The starting design is an 80-residue minibinder modelled against a DUF4283 domain-containing protein from sunflower, Helianthus annuus. Its first strand runs between two target strands and pairs with both. A long loop then drapes over neighbouring aromatic side chains, while its helices cover a hydrophobic stretch of the target.

Target sequence: MEDDVLVLDPSISSLAFFYGKGAVGRTLGFQELRSLKASLMEAGFGGASIQYLGGLSVLVSFDNEEMLSKLLIEKESWSRWFSSFQPWLGQALPYERLAWVNIHGVPPHLVSRSVFDLIGNIYGKVVHSSQFLDSDGDLSYDRLGILLDSGNKVNGLLISVGKIRDIRCG

Starting binder: GKYWLNVIFVTEEEPDENGEGFNPFKPPPPKSKSPRPDLNNRVFDTKEEMLEGLEELKQLLRDYGFSEEQIDKAEKVILQ

This is the structural model for those sequences.
């Protein structure tokens, strides 16, 4: 039974190159992640190399190692982009992944951004909502970016029932 | 009043042919229509007719390939 266990040696991974030369960070949100390199450049931390680690996590390095030291030196230096930021030492990171998730079939009387977000949040944390008014006229459909904490593929089914009330003369 | 019944699908997009899934550094890909059928957005005059429609919907979902667990879980969430 224990012979079925694959033992991996992390000391030979390509990320070991970054020990002492990079930092692992988790961004505050999707927008910070998406714009990270440009935002670092605008703030005076140009030349950043960003390696995506999944979810909201990245490995950050610079050609000029002094830049990395400046970013790491105190929380106020990095907290505008990251909720955590630490030298890379091969830490185990919590499993996180981002996925596009489609929601189809919301009835017209329930269509709203908040309803789509509520539905998406059943399955994970909604981190990106498209503007559903920009769709091709199908208001019953939306696509969300969702932060997930498992490898289980989202395949959800909801049945919605209720009573329609006639608020006119009736 | 009248009673409504509909089904909502929540599905994770497949990675593209190169294995590229969600890429936060690229613009979101264009939306594509879900291939899942619009199984209904039905309105009924009575609760009894709606309940009959619900049983019909459950059978369509079975024919489409959903498991009994998926159908049972979906019903419990909404029938309050």
């Amino acid at each position: 039974m224990e012979d079925d266990v694959l033992v991996l040696d992390p000391s030979i991974s390509s990320l070991a190159f970054f020990y002492g030369k990079g930092a692992v960070g988790r961004t505050l949100g999707f927008q910070e992640l998406r714009s990270l390199k440009a935002s670092l450049m605008e703030a005076g931390f140009g030349g950043a190399s960003i390696q995506y680690l999944g979810g909201l996590s990245v490995l950050v390095s610079f050609d000029n190692e002094e830049m990395l030291s400046k970013l790491l030196i105190e929380k106020e230096s990095w907290s505008r982009w990251f909720s955590s930021f630490q030298p890379w030492l091969g830490q185990a990171l919590p499993y996180e992944r981002l996925a596009w998730v489609n929601i189809h079939g919301v009835p017209p009387h329930l269509v709203s951004r908040s309803v789509f977000d509520l539905i998406g949040n059943i399955y994970g944390k909604v981190v990106h909502s498209s503007q559903f008014l920009d769709s091709d006229g199908d208001l019953s459909y939306d696509r969300l970016g969702i932060l997930l904490d498992s490898g289980n593929k989202v395949n959800g089914l909801l049945i919605s029932v209720g009573k329609i009330r006639d608020i006119r003369c009736g | 009043g009248k009673y409504w019944l509909n089904v909502i699908f929540v599905t994770e997009e497949e990675p593209d042919e190169n294995g590229e899934g969600f890429n936060p550094f690229k613009p979101p890909p264009p939306k594509s229509k879900s291939p899942r059928p619009d199984l209904n957005n039905r309105v009924f005059d009575t609760k009894e007719e709606m309940l009959e429609g619900l049983e019909e919907l459950k059978q369509l979902l079975r024919d489409y390939g959903f498991s009994e667990e998926q159908i049972d879980k979906a019903e419990k969430v909404i029938l309050q």

All structures and binding outcomes here come from computation, not from measurement. Each mutant is built on the current lead, initially the starting design, and ranked against it for predicted binding. Changes always refer to binder residues.

## Mutant 1: Glu13Lys

Glu13Lys ranks about the same as the starting design and is not kept. Binder Glu13, just past the first strand, forms a salt bridge with target Arg143 and a hydrogen bond with target Asn102. Lysine gives up both but keeps the backbone pairing with target Trp100. That a charge reversal is tolerated suggests the backbone matters more here than the side chain.

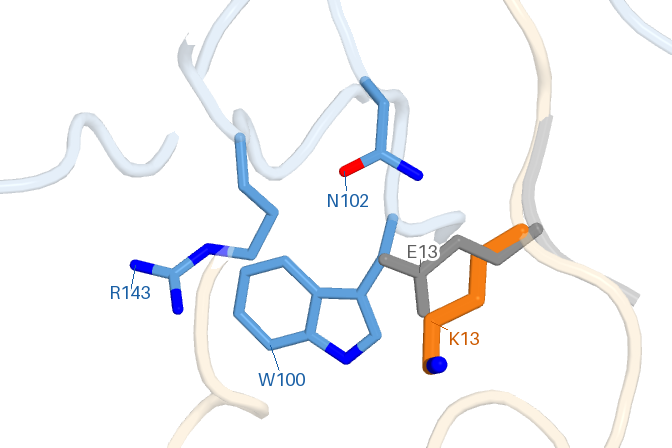
Glu13Lys, with the old side chain in gray, the new one in orange, and target Trp100, Asn102 and Arg143 in blue. Dashes in these pictures mark polar contacts in a single prediction; the description keeps to bonds found in a majority of the models.

## Mutant 2: Glu13Thr

Glu13Thr also leaves the ranking essentially unchanged, so the lead stays. Threonine's hydroxyl suits this polar spot, and the residue hydrogen-bonds to target Trp100 and Asn102. The salt bridge to target Arg143 is again absent, and again appears dispensable.

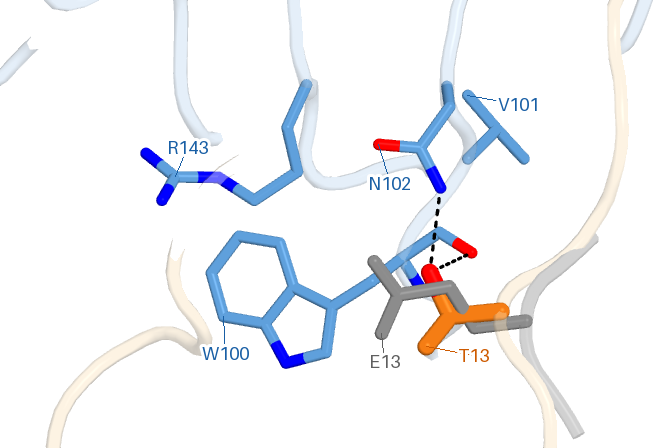
Glu13Thr beside target Trp100, Val101, Asn102 and Arg143.

## Mutant 3: Phe25Leu + Leu79Ile

Phe25Leu + Leu79Ile ranks roughly level with the current lead and is set aside. In the binder's long loop, Phe25 rests against target Leu33 and Tyr52, whereas the smaller leucine reaches only Leu33. Near the binder's end, Leu79 grazes target Val161, and isoleucine finds no lasting partner. Neither lost contact seems essential.

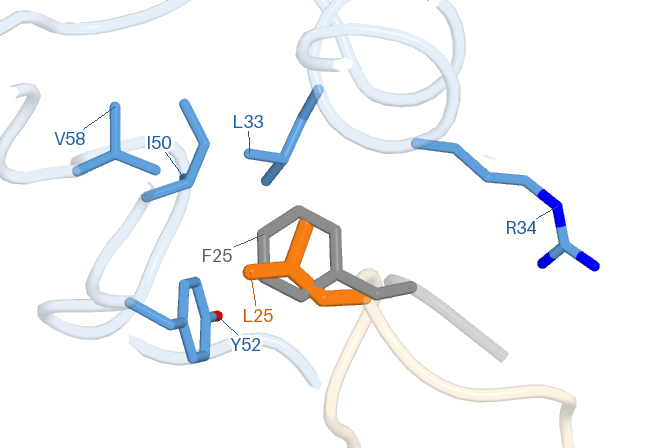
Phe25Leu with nearby target residues, including Leu33 and Tyr52.

## Mutant 4: Pro28Ala

Pro28Ala makes no appreciable difference to the ranking, and proline stays. Both residues lean on target Trp100 from the loop, and alanine also meets target His128. The rigid proline ring is apparently not required at this position.

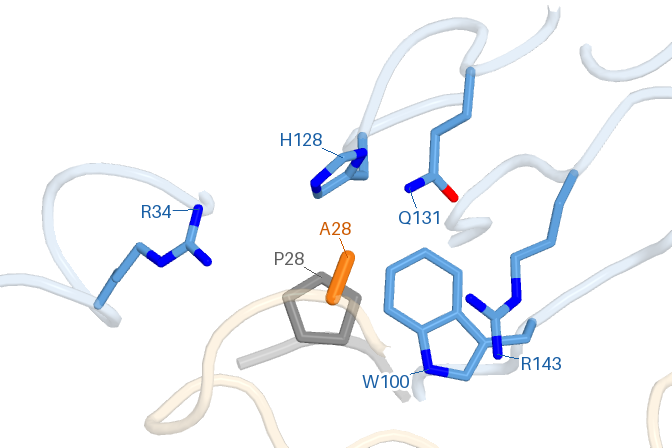
Pro28Ala near target Trp100, His128 and Arg143.

## Mutant 5: Phe9His + Phe22Leu + Pro29Phe + Arg36His

The combination Phe9His + Phe22Leu + Pro29Phe + Arg36His ranks worse and is dropped. In the binder strand, His9 keeps the backbone bond to target His104 but loses phenylalanine's contact with target Leu157. In the loop, Leu22 no longer reaches target Phe30 or Gly145, Phe29 loses proline's fit against target Trp100 and Arg143, and His36 lacks arginine's faint touch on target Asn155. Thinner nonpolar packing is a plausible cause, though no single change can be blamed.

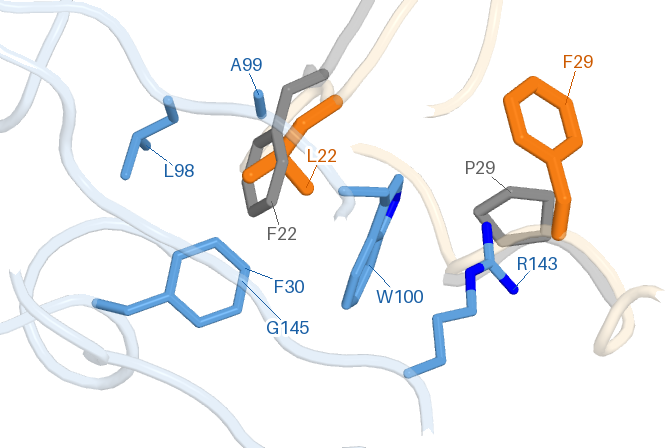
Phe22Leu and Pro29Phe among target Phe30, Leu98, Trp100 and Arg143.

## Mutant 6: Trp4Tyr + Val10His

Trp4Tyr + Val10His ranks better and becomes the current lead. Both changes lie in the binder's first strand. Trp4 spreads across target Pro107, His109 and Ser160 through Ile164, while tyrosine here touches only Ile164. Binder His10 retains valine's contacts with target Ile103, Tyr123 and Gly156, and adds hydrogen bonds to Tyr123 and to the target backbone at Val154 and Gly156. A ring that can both pack and hydrogen-bond may offset the losses at position 4, but the two effects cannot be separated.

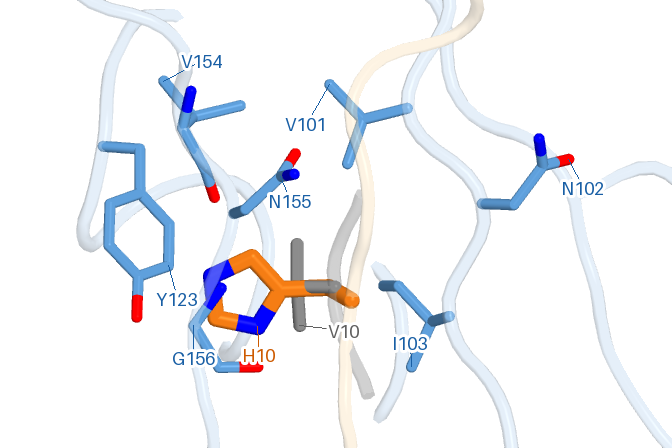
Val10His surrounded by target Ile103, Tyr123, Val154 and Gly156.

## Mutant 7: Lys2Glu

With Lys2Glu, the design ranks far worse, so the lead is unchanged. Binder Lys2, just ahead of the strand, has no stable partner. Glutamate lies against target Ile164 and pairs with its backbone. Elsewhere, binder Tyr4 gains contacts while binder Asn6 loses a hydrogen bond to target Ser160. These mixed shifts do not explain so large a drop.

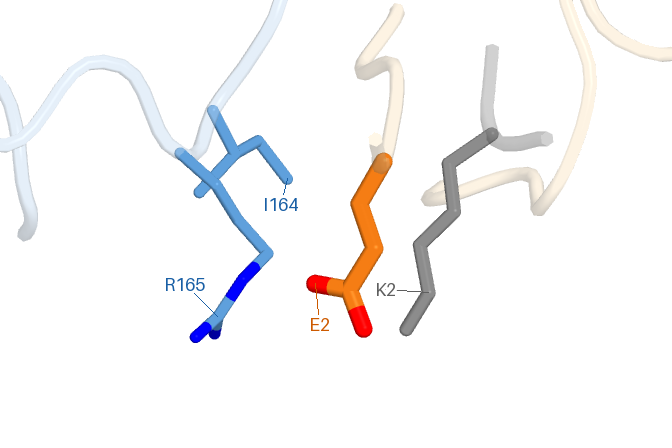
Lys2Glu near target Ile164 and Arg165, with the old binder superimposed on the new pose.

## Mutant 8: Phe9Tyr

Phe9Tyr ranks better and is carried forward alongside Trp4Tyr + Val10His. Either aromatic residue lies against target His104 and pairs with its backbone, although tyrosine loses the contact with target Leu157. Its hydroxyl may suit a partly exposed strand position beside histidine, but it makes no new hydrogen bond to the target. The benefit could be indirect, since the backbone of binder Pro30 now bonds to target Arg143.

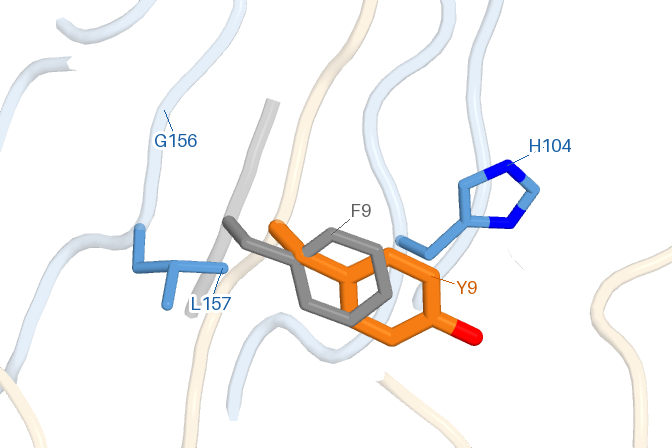
Phe9Tyr with target His104, Gly156 and Leu157.

## Mutant 9: Ile8Thr + Tyr9Phe + Tyr64Met + Val77Leu

Ile8Thr + Tyr9Phe + Tyr64Met + Val77Leu ranks far worse and is discarded. In the lead, binder Ile8 nestles among target Val106, Pro107 and Leu158, and binder Tyr9 meets target His104. From the binder helices, Tyr64 hydrogen-bonds to that histidine and Val77 touches target Ile159, Arg165 and Ile167. The mutant cannot be placed reliably on the target, so its contacts are unknown. Polar threonine in a hydrophobic site is one suspect, but the mutant also removes the Tyr64 hydroxyl and undoes Phe9Tyr.

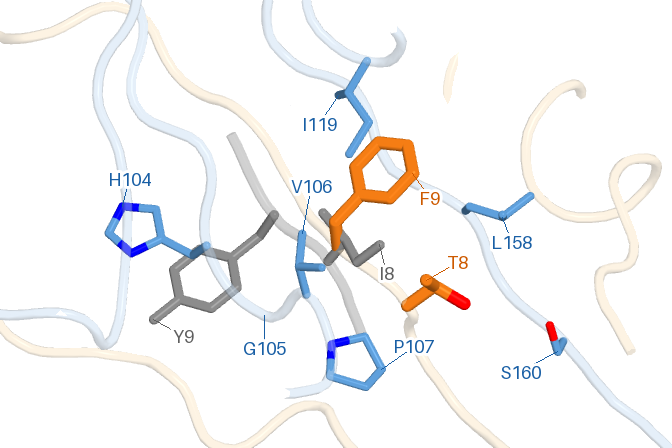
Ile8Thr and Tyr9Phe with target His104, Val106, Pro107 and Leu158.

## Mutant 10: Pro30Tyr

Pro30Tyr ranks far worse than the current lead, which is retained. The backbone of binder Pro30 accepts a hydrogen bond from target Arg143, whereas tyrosine makes no persistent target contact. Neighbouring binder Pro29 also stops resting against that arginine. Proline restricts backbone rotation, so it probably helps hold this loop in shape.

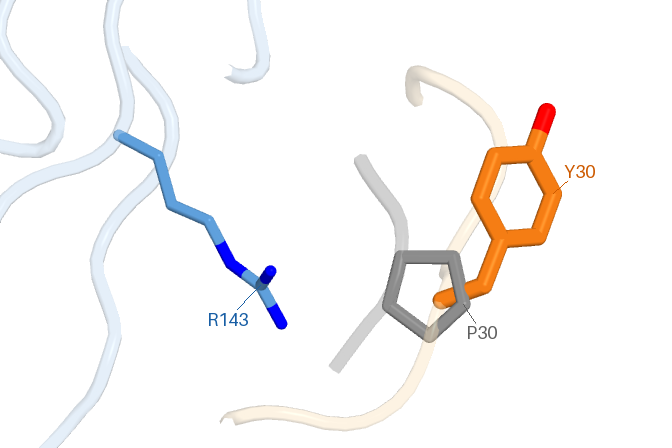
Pro30Tyr next to target Arg143.

## Mutant 11: Pro29Gly

Pro29Gly also ranks far worse and is not adopted. Glycine preserves the backbone hydrogen bond to target Arg143, but has no side chain to replace the proline ring against target Trp100 and Arg143. Lost packing and a more flexible loop are both likely costs.

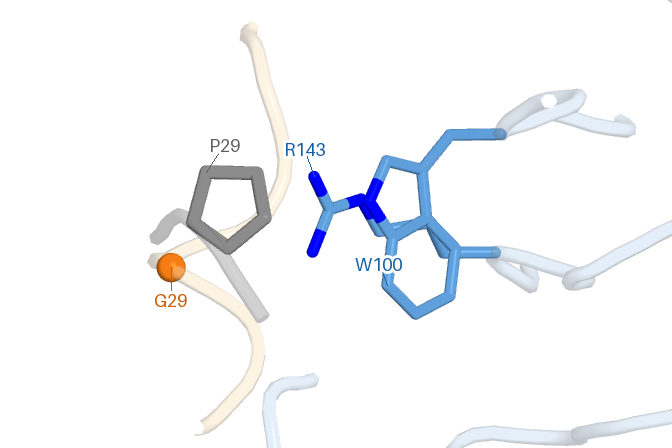
Pro29Gly beside target Trp100 and Arg143.

## Mutant 12: Gln70Leu

The Gln70Leu mutant ranks worse, so glutamine remains. From the binder's second helix, Gln70 contacts target Cys169, while leucine only brushes target Leu157. The change may leave a hydrophobic side chain with too little target surface to bury it.

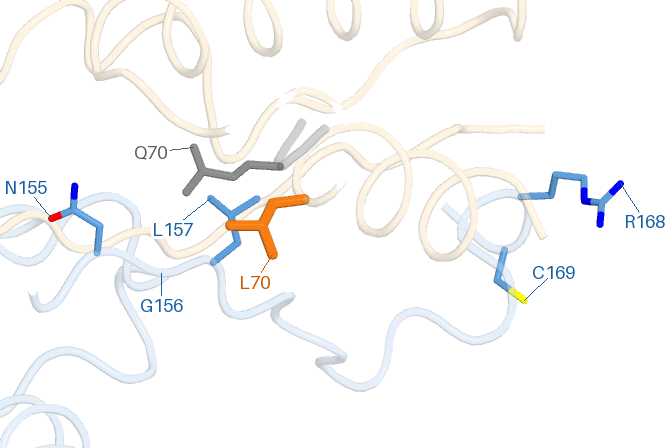
Gln70Leu near target Asn155, Leu157 and Cys169.

## Mutant 13: Lys2Glu + His10Val + Lys31Tyr + Val77Glu

Together, Lys2Glu + His10Val + Lys31Tyr + Val77Glu rank better, and this mutant becomes the current lead. Binder Glu2 gains a backbone bond with target Ile164. Binder Val10 gives up histidine's extra hydrogen bonds but still sits against target Ile103 and Tyr123. In the loop, Tyr31 trades lysine's polar links to target Ser130 and Asp142 for contact with target Ser135, while staying against target Tyr141 and Arg143. In the second helix, Glu77 loses valine's target contacts.

No change is isolated here, so none earns the credit. Lys2Glu ranks far worse alone on an earlier lead, which shows that a change harmful in one setting can belong to an improved combination.

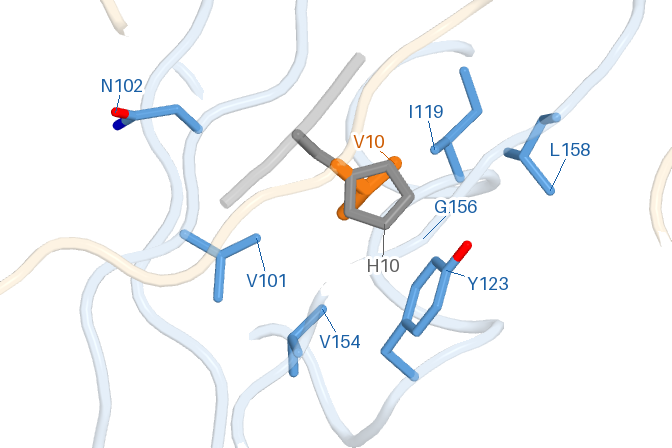
His10Val among target Tyr123, Val154, Gly156 and Leu158.

## Mutant 14: Glu2Trp + Asn6Leu + Pro28Leu + Phe66Glu

Glu2Trp + Asn6Leu + Pro28Leu + Phe66Glu ranks far worse and is rejected. Binder Trp2 keeps the backbone bond to target Ile164, and binder Leu28 still meets target Trp100. In the strand, Leu6 stays paired with target Ser160 but cannot make asparagine's side-chain hydrogen bond to the backbone of target Gly105. Between the binder helices, Glu66 loses phenylalanine's hydrophobic contact with target Leu157. These losses are plausible causes, though neither is tested alone.

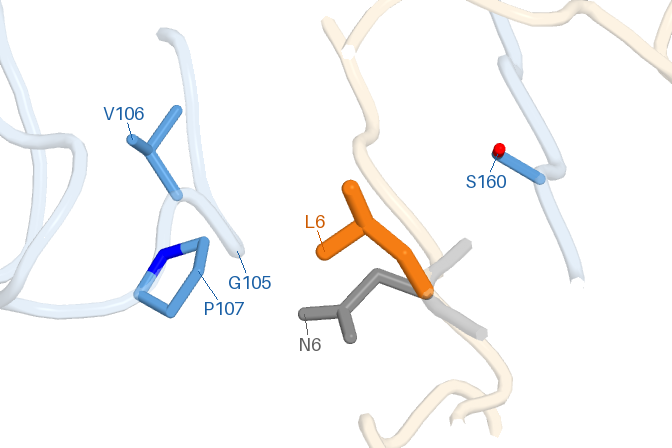
Asn6Leu with target Gly105, Val106, Pro107 and Ser160.

## Mutant 15: Tyr3His

Tyr3His ranks worse, leaving the lead in place. At the start of the binder strand, both rings lie against target Lys163. Further along, binder Val7 loses touch with target Leu157 while other strand residues gain contacts. The contacts offer no clear reason for the decline.

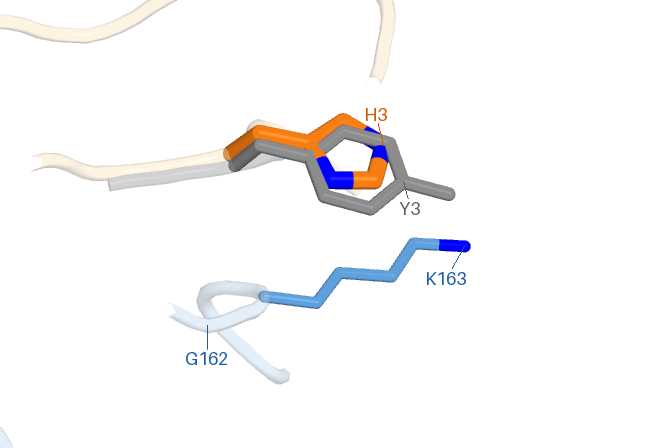
Tyr3His beside target Gly162 and Lys163.

## The resulting design

Mutant 13 is the best design overall. It ranks far better than the start, with a confidently predicted interface, and carries Lys2Glu + Trp4Tyr + Phe9Tyr + Lys31Tyr + Val77Glu. Position 10 has returned to valine.

Final binder: GEYYLNVIYVTEEEPDENGEGFNPFKPPPPYSKSPRPDLNNRVFDTKEEMLEGLEELKQLLRDYGFSEEQIDKAEKEILQ

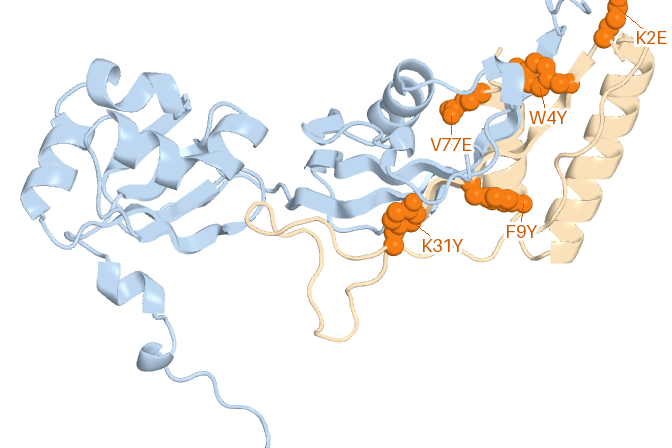
The whole final complex, with the target in pale blue, the binder in pale orange and side chains that differ from the start as orange spheres.

## What this target wants

The predictions favor a binder strand whose backbone pairs with target Trp100 to His104 on one side and Val154 to Ile164 on the other. Along it, the best design places Tyr4 against target Pro107 and His109, polar Asn6 by target Gly105, hydrophobic Ile8 by target Val106 and Leu158, and Val10 by target Ile103 and Tyr123, where histidine also fits. Single changes favor tyrosine over histidine at binder position 3 and over phenylalanine at position 9.

In the binder loop, the favored side chains are rings: Phe22 against target Phe30 and Trp100, prolines at 29 and 30 near target Arg143, and, with less direct support, Tyr31 against target Tyr141. Hydrophobic binder residues such as Leu54, Phe66 and Ile78 cover target Leu157, Ile159 and Val161, while position 70 does better with glutamine than leucine.

Binder positions 13, 25, 28 and 79 tolerate the substitutions tried. The predictions argue most directly against replacing binder Pro29 or Pro30, or introducing Lys2Glu alone. On the weaker evidence of combined changes, they also discourage polar or charged side chains at positions 8 and 66, and a nonpolar one at position 6.